An arginine projects from a helix on this target, a DUF7661 domain-containing protein from Gammaproteobacteria. Alanine, isoleucine and glutamates surround it, and a valine-rich strand runs nearby. The binder is a nanobody, numbered sequentially rather than by an antibody scheme. All structures and outcomes here are computed predictions, untested by experiment.

Target sequence: MTDNTSVRLDVFGRRITVVQGSDRWQAYYTSGDGKRRPVDGLVIPANRSEAEMIRYVADICHEWASPSHSEVVVLSESGPREEH

Starting nanobody: QVQLVESGGGSVQAGGSLRLSCAASGKISSILLMGWFRQAPGKEREGVAALNTLDGSTYYADSVKGRFTVSLDNAKNTVYLQMNSLKPEDTALYYCAAGRNRLTPTLRPSDYNYWGQGTQVTVSA

Computed backbone of the complex, before any changes:
Amino acid sequence: MTDNTSVRLDVFGRRITVVQGSDRWQAYYTSGDGKRRPVDGLVIPANRSEAEMIRYVADICHEWASPSHSEVVVLSESGPREEH
Amino acid sequence: QVQLVESGGGSVQAGGSLRLSCAASGKISSILLMGWFRQAPGKEREGVAALNTLDGSTYYADSVKGRFTVSLDNAKNTVYLQMNSLKPEDTALYYCAAGRNRLTPTLRPSDYNYWGQGTQVTVSA
Repeated sequence: MTDNTSVRLDVFGRRITVVQGSDRWQAYYTSGDGKRRPVDGLVIPANRSEAEMIRYVADICHEWASPSHSEVVVLSESGPREEH
Repeated sequence: QVQLVESGGGSVQAGGSLRLSCAASGKISSILLMGWFRQAPGKEREGVAALNTLDGSTYYADSVKGRFTVSLDNAKNTVYLQMNSLKPEDTALYYCAAGRNRLTPTLRPSDYNYWGQGTQVTVSA
């Protein structure tokens, strides 16, 4: 069974969900309609901690920054889901 | 969750030194910031020092710059506050705090999610 940690981020104003997989964290754009689109070019080794992953996202996506959206903010975190 | 336990408080005469410790346990892999705050009786809690857990960058309140140093021992998951040249105005209950929402060291209490119970520092003239 693959357990996934899911972290929702506001990355310089853009909503991103990052999910820990077996070999890497996988990033998706988060939308209000529930659709997920992979964030191209964001490759994060699975052995990075949540804090290290967030820092890496901030570094790679720095070009998204603007005067009004100058930070990366952690919006939520969830552990592995246990659905019935 | 994250538990924070402060130690090292006590009484000291002006000009003396103390080192506070804060041991972190629980789900600490998501912690981006560690900070020290203080609250004197009848006053609002104020930020003293903050540290980014990954790059070690720090930020200090003007009132403690040059006298206090915050540091992190990753192997022990422990953050320290070295307090030198203590003054009676440093008397306060000192709290350790951990934040998981922001990367930049900040002295605003609202940016911190987890708090310790506090350790008393009393500096006599």

At the outset, the binder's CDR1 and CDR2 loops meet the target helix around Ala51 and Arg55, while CDR3 reaches the strand at the target's Val74. Every replacement is in the binder, and each variant is built on the running best and compared with it.

Leu54Tyr + Asp55Ser, in CDR2, is predicted to destabilize the complex. The binder's Leu54 lies against target Ala51, Glu52 and Arg55, and its Asp55 forms a salt bridge with that arginine. The variant has no reliable pose. Either the bulky ring or the lost charge could be responsible.

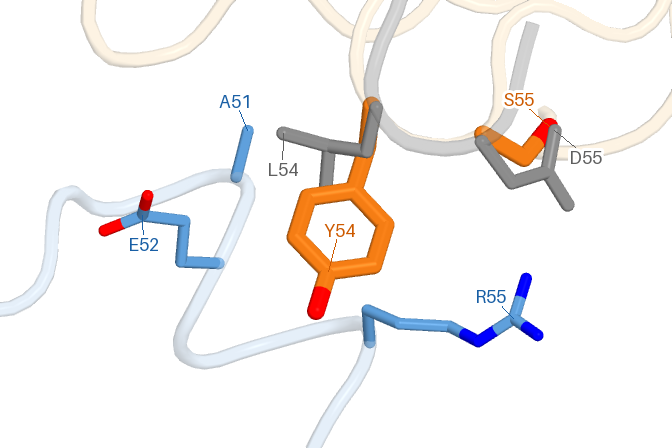
Leu54Tyr + Asp55Ser beside target Ala51, Glu52 and Arg55, with old side chains in gray, new ones in orange and target residues in blue. Throughout, dashed lines are the polar contacts of just the one model drawn; only those that persist from model to model count as bonds in the text.

Ser29Gly, in CDR1, is predicted to bind more tightly and becomes the running best. Serine and glycine both make a backbone hydrogen bond to target Ala51, so the contacts do not explain the gain. Glycine's flexibility may let the loop sit more comfortably against the helix.

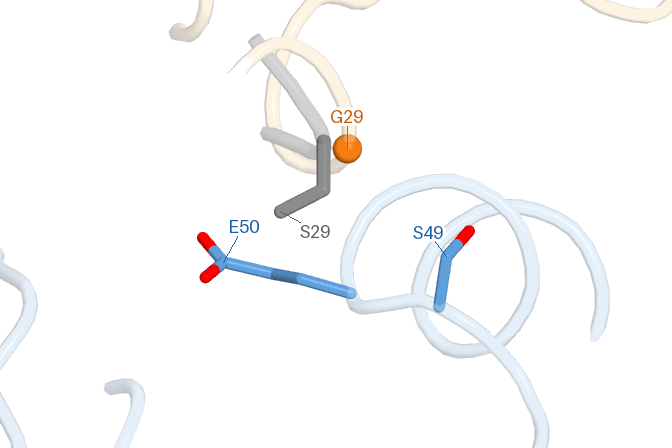
Ser29Gly near target Ser49 and Glu50.

Leu54Val + Asn101Arg is predicted to stabilize the complex greatly, and both replacements are kept. Valine covers target Ala51, Glu52 and Arg55 as leucine did, with a shorter side chain. In CDR3, Arg101 retains the backbone pairing with target Val74, gives up asparagine's additional hydrogen bond there, and rests against target Val73. The binder's Gly29 also gains a backbone bond to target Glu50. This suggests a closer fit, though neither replacement can be credited alone.

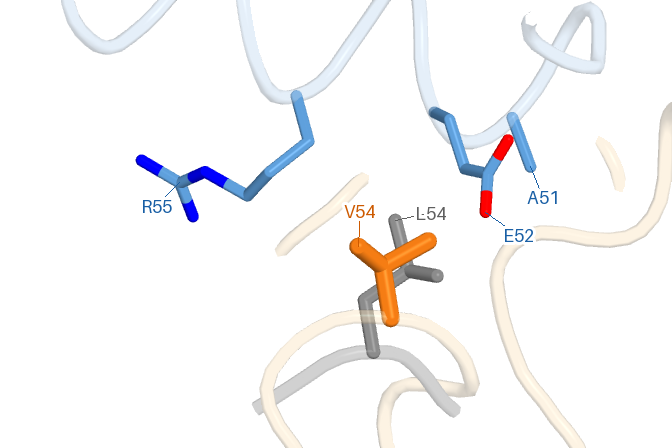
Leu54Val with target Ala51, Glu52 and Arg55.

With Thr53Asn, in CDR2, predicted binding is weaker. Threonine only grazes target Ala51, and asparagine makes no lasting contact. So small a loss explains little; the branched threonine may help shape the loop.

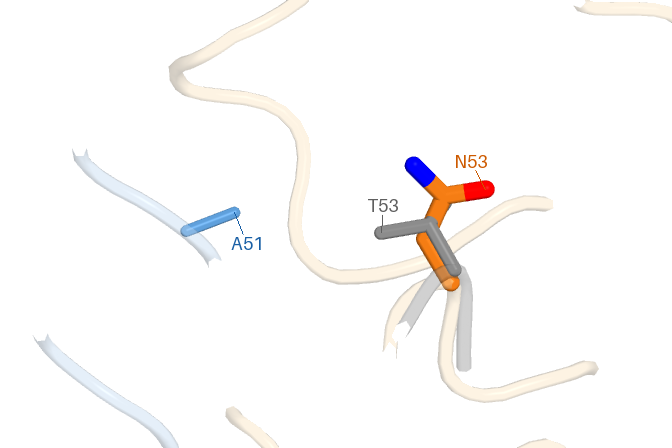
Thr53Asn near target Ala51.

Lys27Ser + Ser30Lys + Leu103Asp is predicted to destabilize the complex severely, leaving no dependable pose. In the running best, Lys27 has no persistent contact, Ser30 sits against target Glu50, and Leu103 nestles against target Ile54 and Val72. Putting a carboxylate on that nonpolar patch is a plausible cause, though the CDR1 replacements may contribute.

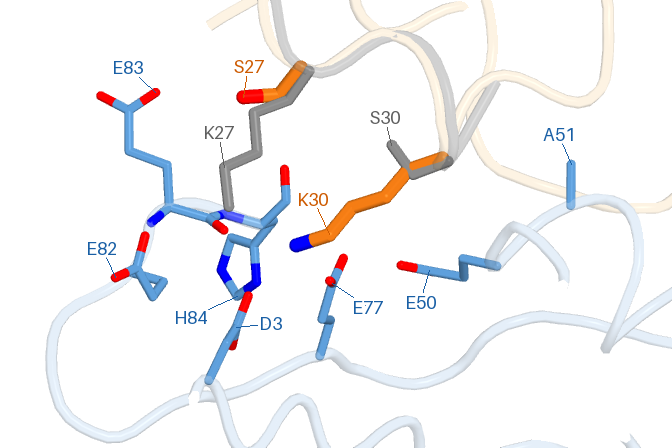
Ser30Lys and Lys27Ser laid onto the earlier design's pose, with target residues including Glu50, Ala51 and Glu77.

Gly29Asn + Arg101Lys + Arg102Gln is predicted to bind far more weakly, and its placement is uncertain. The replacements touch Gly29's backbone bonds to the helix, Arg101's contacts with the strand, and Arg102's salt bridge to target Glu71. Neutral glutamine cannot supply that ion pair, and asparagine may crowd the space where glycine sits.

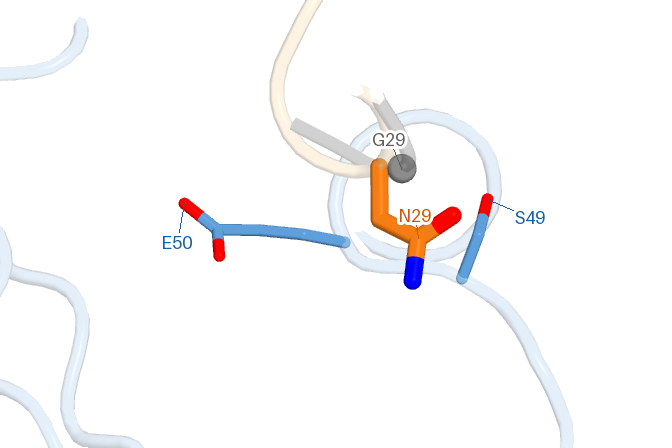
Gly29Asn near target Ser49 and Glu50.

For Val54Tyr + Asp55Glu + Arg101Val, the prediction is a much less stable complex. Tyrosine loses valine's hold on target Ala51, Glu52 and Arg55. The binder's Glu55 keeps the salt bridge to target Arg55 but not aspartate's packing, and Val101 keeps the backbone bond to target Val74 while leaving Val73. Elsewhere, binder Arg100 gains a salt bridge to target Glu50, and Leu103 slips off target Val72. The lost CDR2 packing looks the likeliest cost.

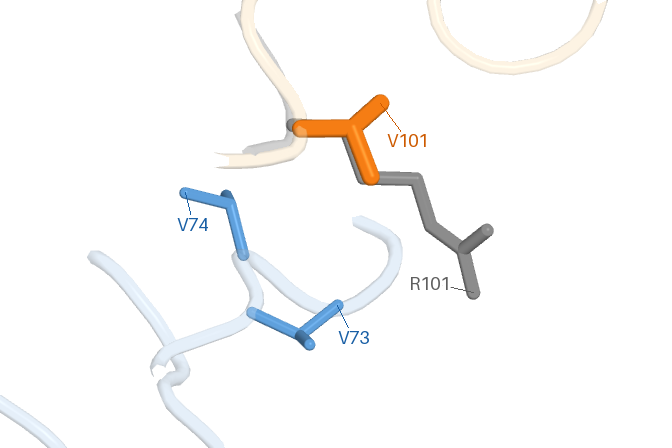
Arg101Val beside target Val73 and Val74.

Leu32Phe + Val54Asn is predicted to bind much more weakly, with no convincing pose. Leu32, in CDR1, contacts target Ala51 and Ile54, so it shares the alanine with the binder's Val54. A rigid ring and a polar amide may both be poor partners for this small nonpolar surface.

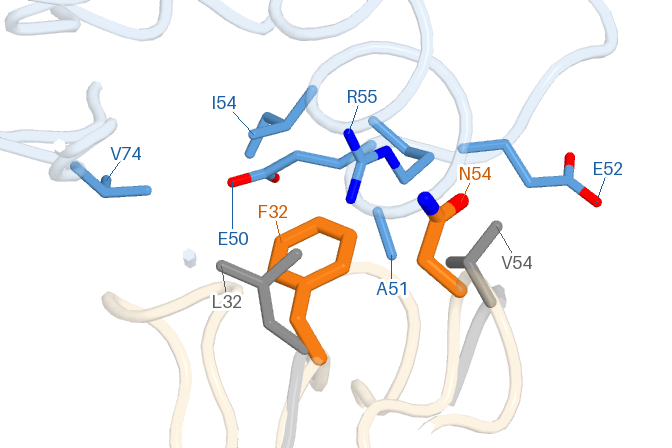
Leu32Phe + Val54Asn laid onto the earlier design's pose, with target residues including Ala51, Ile54 and Arg55.

Thr104Arg, in CDR3, leaves predicted stability essentially unchanged and is not kept. Threonine makes no lasting contact, whereas arginine lies along target Glu71 and forms a salt bridge with it. An exposed ion pair may barely repay the cost of displacing water, especially when the binder's Arg102 already engages that glutamate.

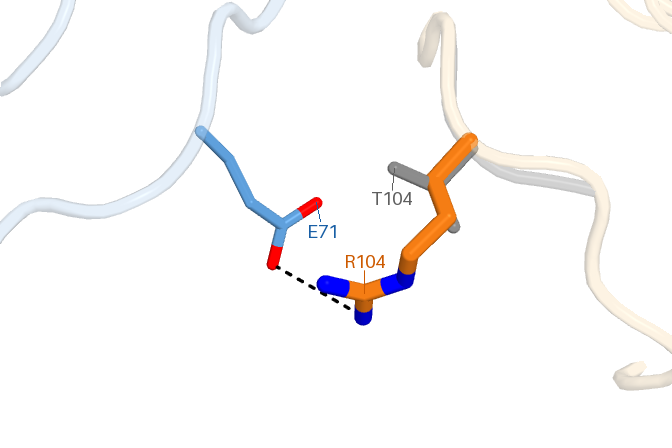
Thr104Arg beside target Glu71.

Arg101Val + Thr104Arg + Pro105Val is predicted to stabilize the complex and becomes the running best. Val101 gives up the packing on target Val73 but preserves the backbone bond to Val74. Arg104 now lies against target Glu71 and hydrogen bonds to the backbone of Ser70. Neither proline nor valine at binder position 105 holds a contact. Binder Leu103 gains a backbone bond to target Val72, and Arg100 a salt bridge to target Glu50. Since Thr104Arg alone is neutral, the gain seems to need one or both valines, perhaps letting CDR3 pair further along the strand.

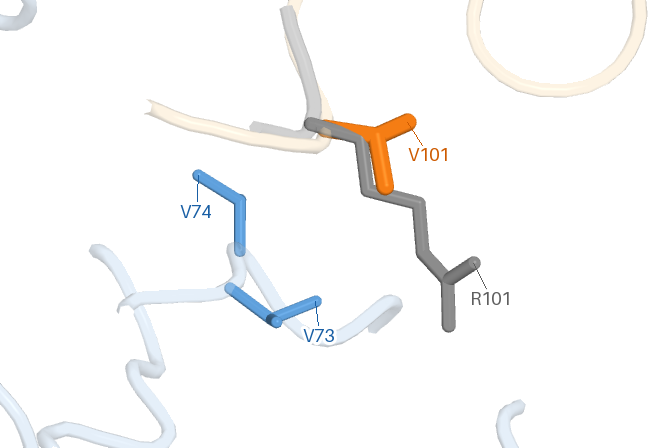
Arg101Val beside target Val73 and Val74.

Ser30Arg + Thr53Val + Val54Pro is predicted to destabilize the complex sharply, and no clear pose emerges. All the original residues face the helix: Ser30 at target Glu50, Thr53 lightly at Ala51, and Val54 across Ala51, Glu52 and Arg55. Proline may distort CDR2, and arginine may be too long for serine's place despite the acid nearby.

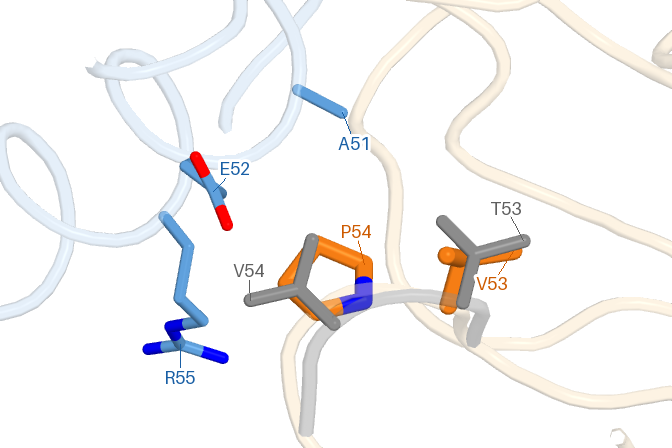
Val54Pro and Thr53Val laid onto the earlier design's pose, with target Ala51, Glu52 and Arg55.

With Arg102Asn + Leu103Ile, binding is predicted to be far weaker. Asparagine reduces the salt bridge with target Glu71 to a hydrogen bond and loses the packing on Val73. Isoleucine keeps the backbone bond and packing at target Val72 but no longer reaches Arg55. Binder Arg108 picks up a salt bridge to Glu71, apparently too little compensation. Side-chain reach seems to matter here as well as backbone pairing.

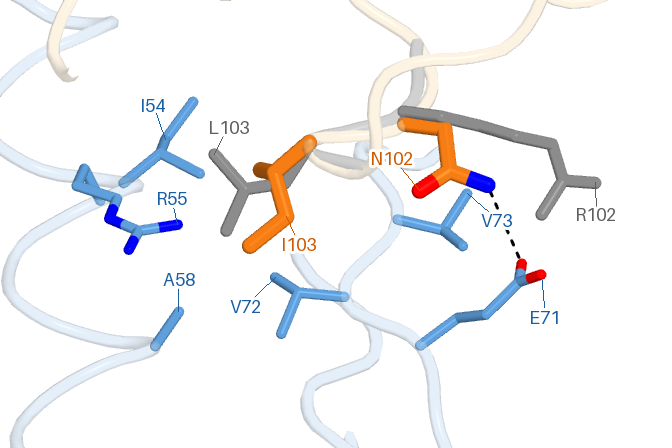
Leu103Ile and Arg102Asn with target residues including Arg55, Glu71, Val72 and Val73.

Leu32Tyr is predicted to destabilize the complex greatly. Leucine fits against target Ala51 and Ile54, while the tyrosine variant cannot be placed with confidence. As the sole replacement, it suggests that this spot lacks room for an aromatic ring, consistent with the earlier variant carrying phenylalanine.

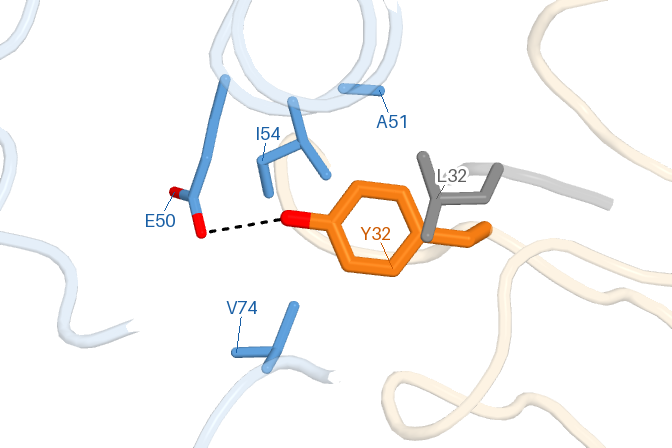
Leu32Tyr with target Glu50, Ala51, Ile54 and Val74.

Gly29Asn + Val54Asp + Arg102Tyr is predicted to bind much more weakly, again without a reliable pose. It adds a side chain where glycine meets the helix, puts a negative charge near target Glu52 in place of valine, and removes the charge Arg102 offers target Glu71. Any of these could account for the loss.

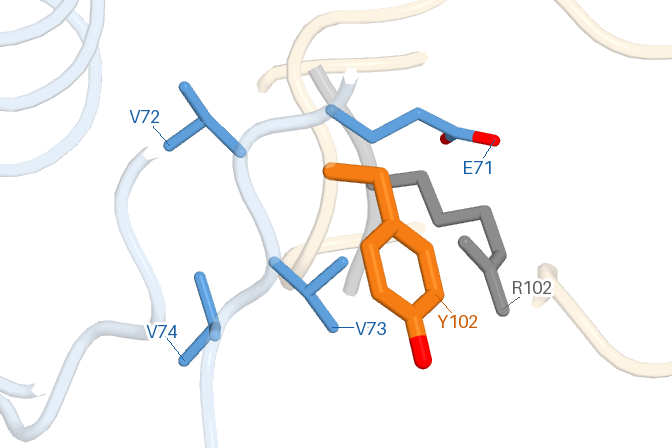
Arg102Tyr laid onto the earlier design's pose, with target Glu71, Val72, Val73 and Val74.

A large predicted loss of stability follows Ser30Val + Asp55Phe + Arg104Tyr, whose pose is unresolved. Phenylalanine cannot replace aspartate's salt bridge to target Arg55. Valine changes the small polar residue against target Glu50, and tyrosine may not reproduce arginine's contacts with target Ser70 and Glu71. Their shares cannot be separated.

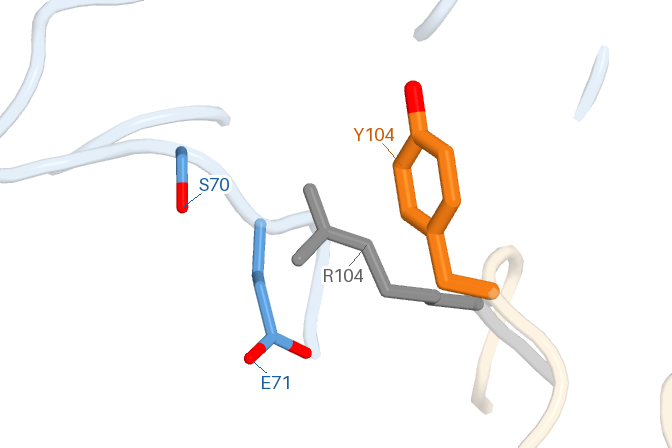
Arg104Tyr laid onto the earlier design's pose, beside target Ser70 and Glu71.

Ile31Val, in CDR1, makes no appreciable difference to predicted binding and is not kept. Both side chains merely brush target Ala51, so trimming a methyl group probably costs little.

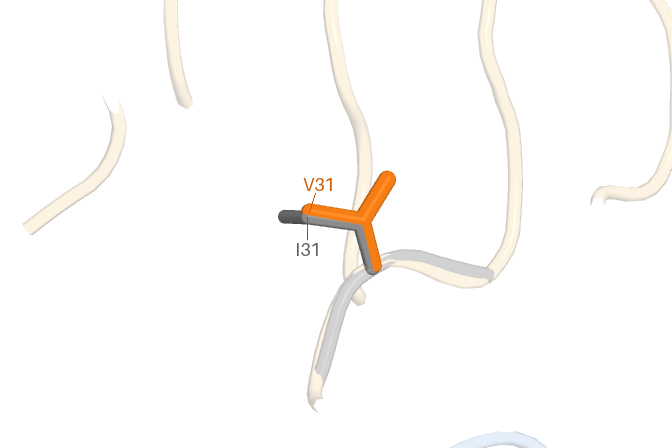
Ile31Val, with no target residue close enough to be drawn.

Gly29Pro + Arg104Gln is predicted to destabilize the complex severely and yields no trustworthy pose. Proline has a constrained backbone and no amide hydrogen, a likely mismatch where glycine bonds to target Glu50 and Ala51. Glutamine also shortens and neutralizes the side chain facing target Ser70 and Glu71.

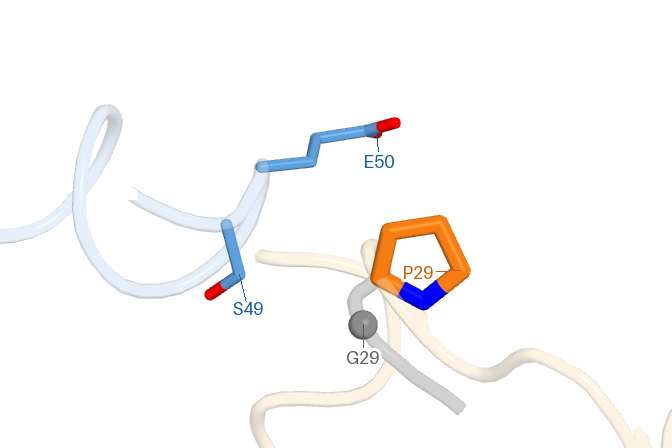
Gly29Pro laid onto the earlier design's pose, near target Ser49 and Glu50.

Gly29Ser + Arg104Thr, restoring the starting residues, is predicted to bind more weakly. Serine keeps the backbone bond to target Ala51 but loses the one to Glu50, and threonine gives up arginine's contacts with target Ser70 and Glu71. This agrees with the earlier preference for glycine, though either reversion may contribute.

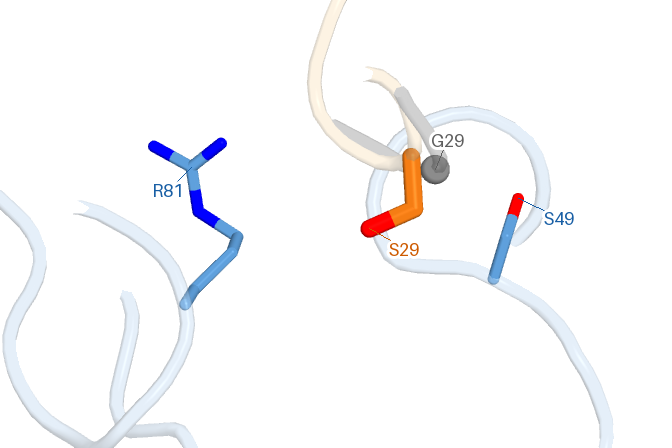
Gly29Ser with target Ser49 and Arg81.

The best design overall carries Ser29Gly + Leu54Val + Asn101Val + Thr104Arg + Pro105Val. It is predicted to bind far more tightly than the starting nanobody, with moderate confidence in the modelled interface.

Final nanobody: QVQLVESGGGSVQAGGSLRLSCAASGKIGSILLMGWFRQAPGKEREGVAALNTVDGSTYYADSVKGRFTVSLDNAKNTVYLQMNSLKPEDTALYYCAAGRVRLRVTLRPSDYNYWGQGTQVTVSA

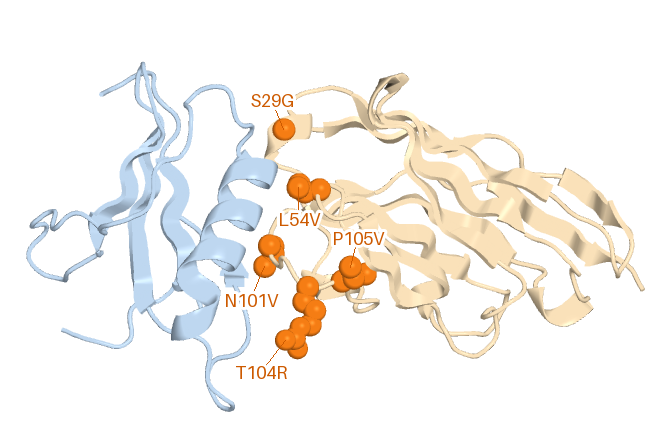
The whole final complex, with the target in pale blue, the binder in pale orange and side chains that differ from the start as orange spheres.

Against the target's helix, the predictions favor a compact binder surface: Gly29 for backbone bonds to target Glu50 and Ala51, a small Ser30, and Thr53 retained in CDR2. They favor aliphatic side chains, Leu32 and Val54, around target Ala51, with Asp55 pairing with target Arg55.

Along the strand, they favor backbone pairing from binder positions 101 and 103 to target Val74 and Val72. Position 101 keeps its bond with quite different side chains, while leucine at 103 also reaches the helix. Arginines at binder positions 100, 102 and 104 suit the acidic rim at target Glu50 and Glu71, although an extra salt bridge alone need not help.

The clearest things to avoid are tyrosine at binder position 32 and asparagine at 53. Evidence from combined replacements also argues, less firmly, against side chains at 29, long basic residues at 30, aromatic, polar or proline residues at 54, an acid at 103, and removing the charge at 55 or 102.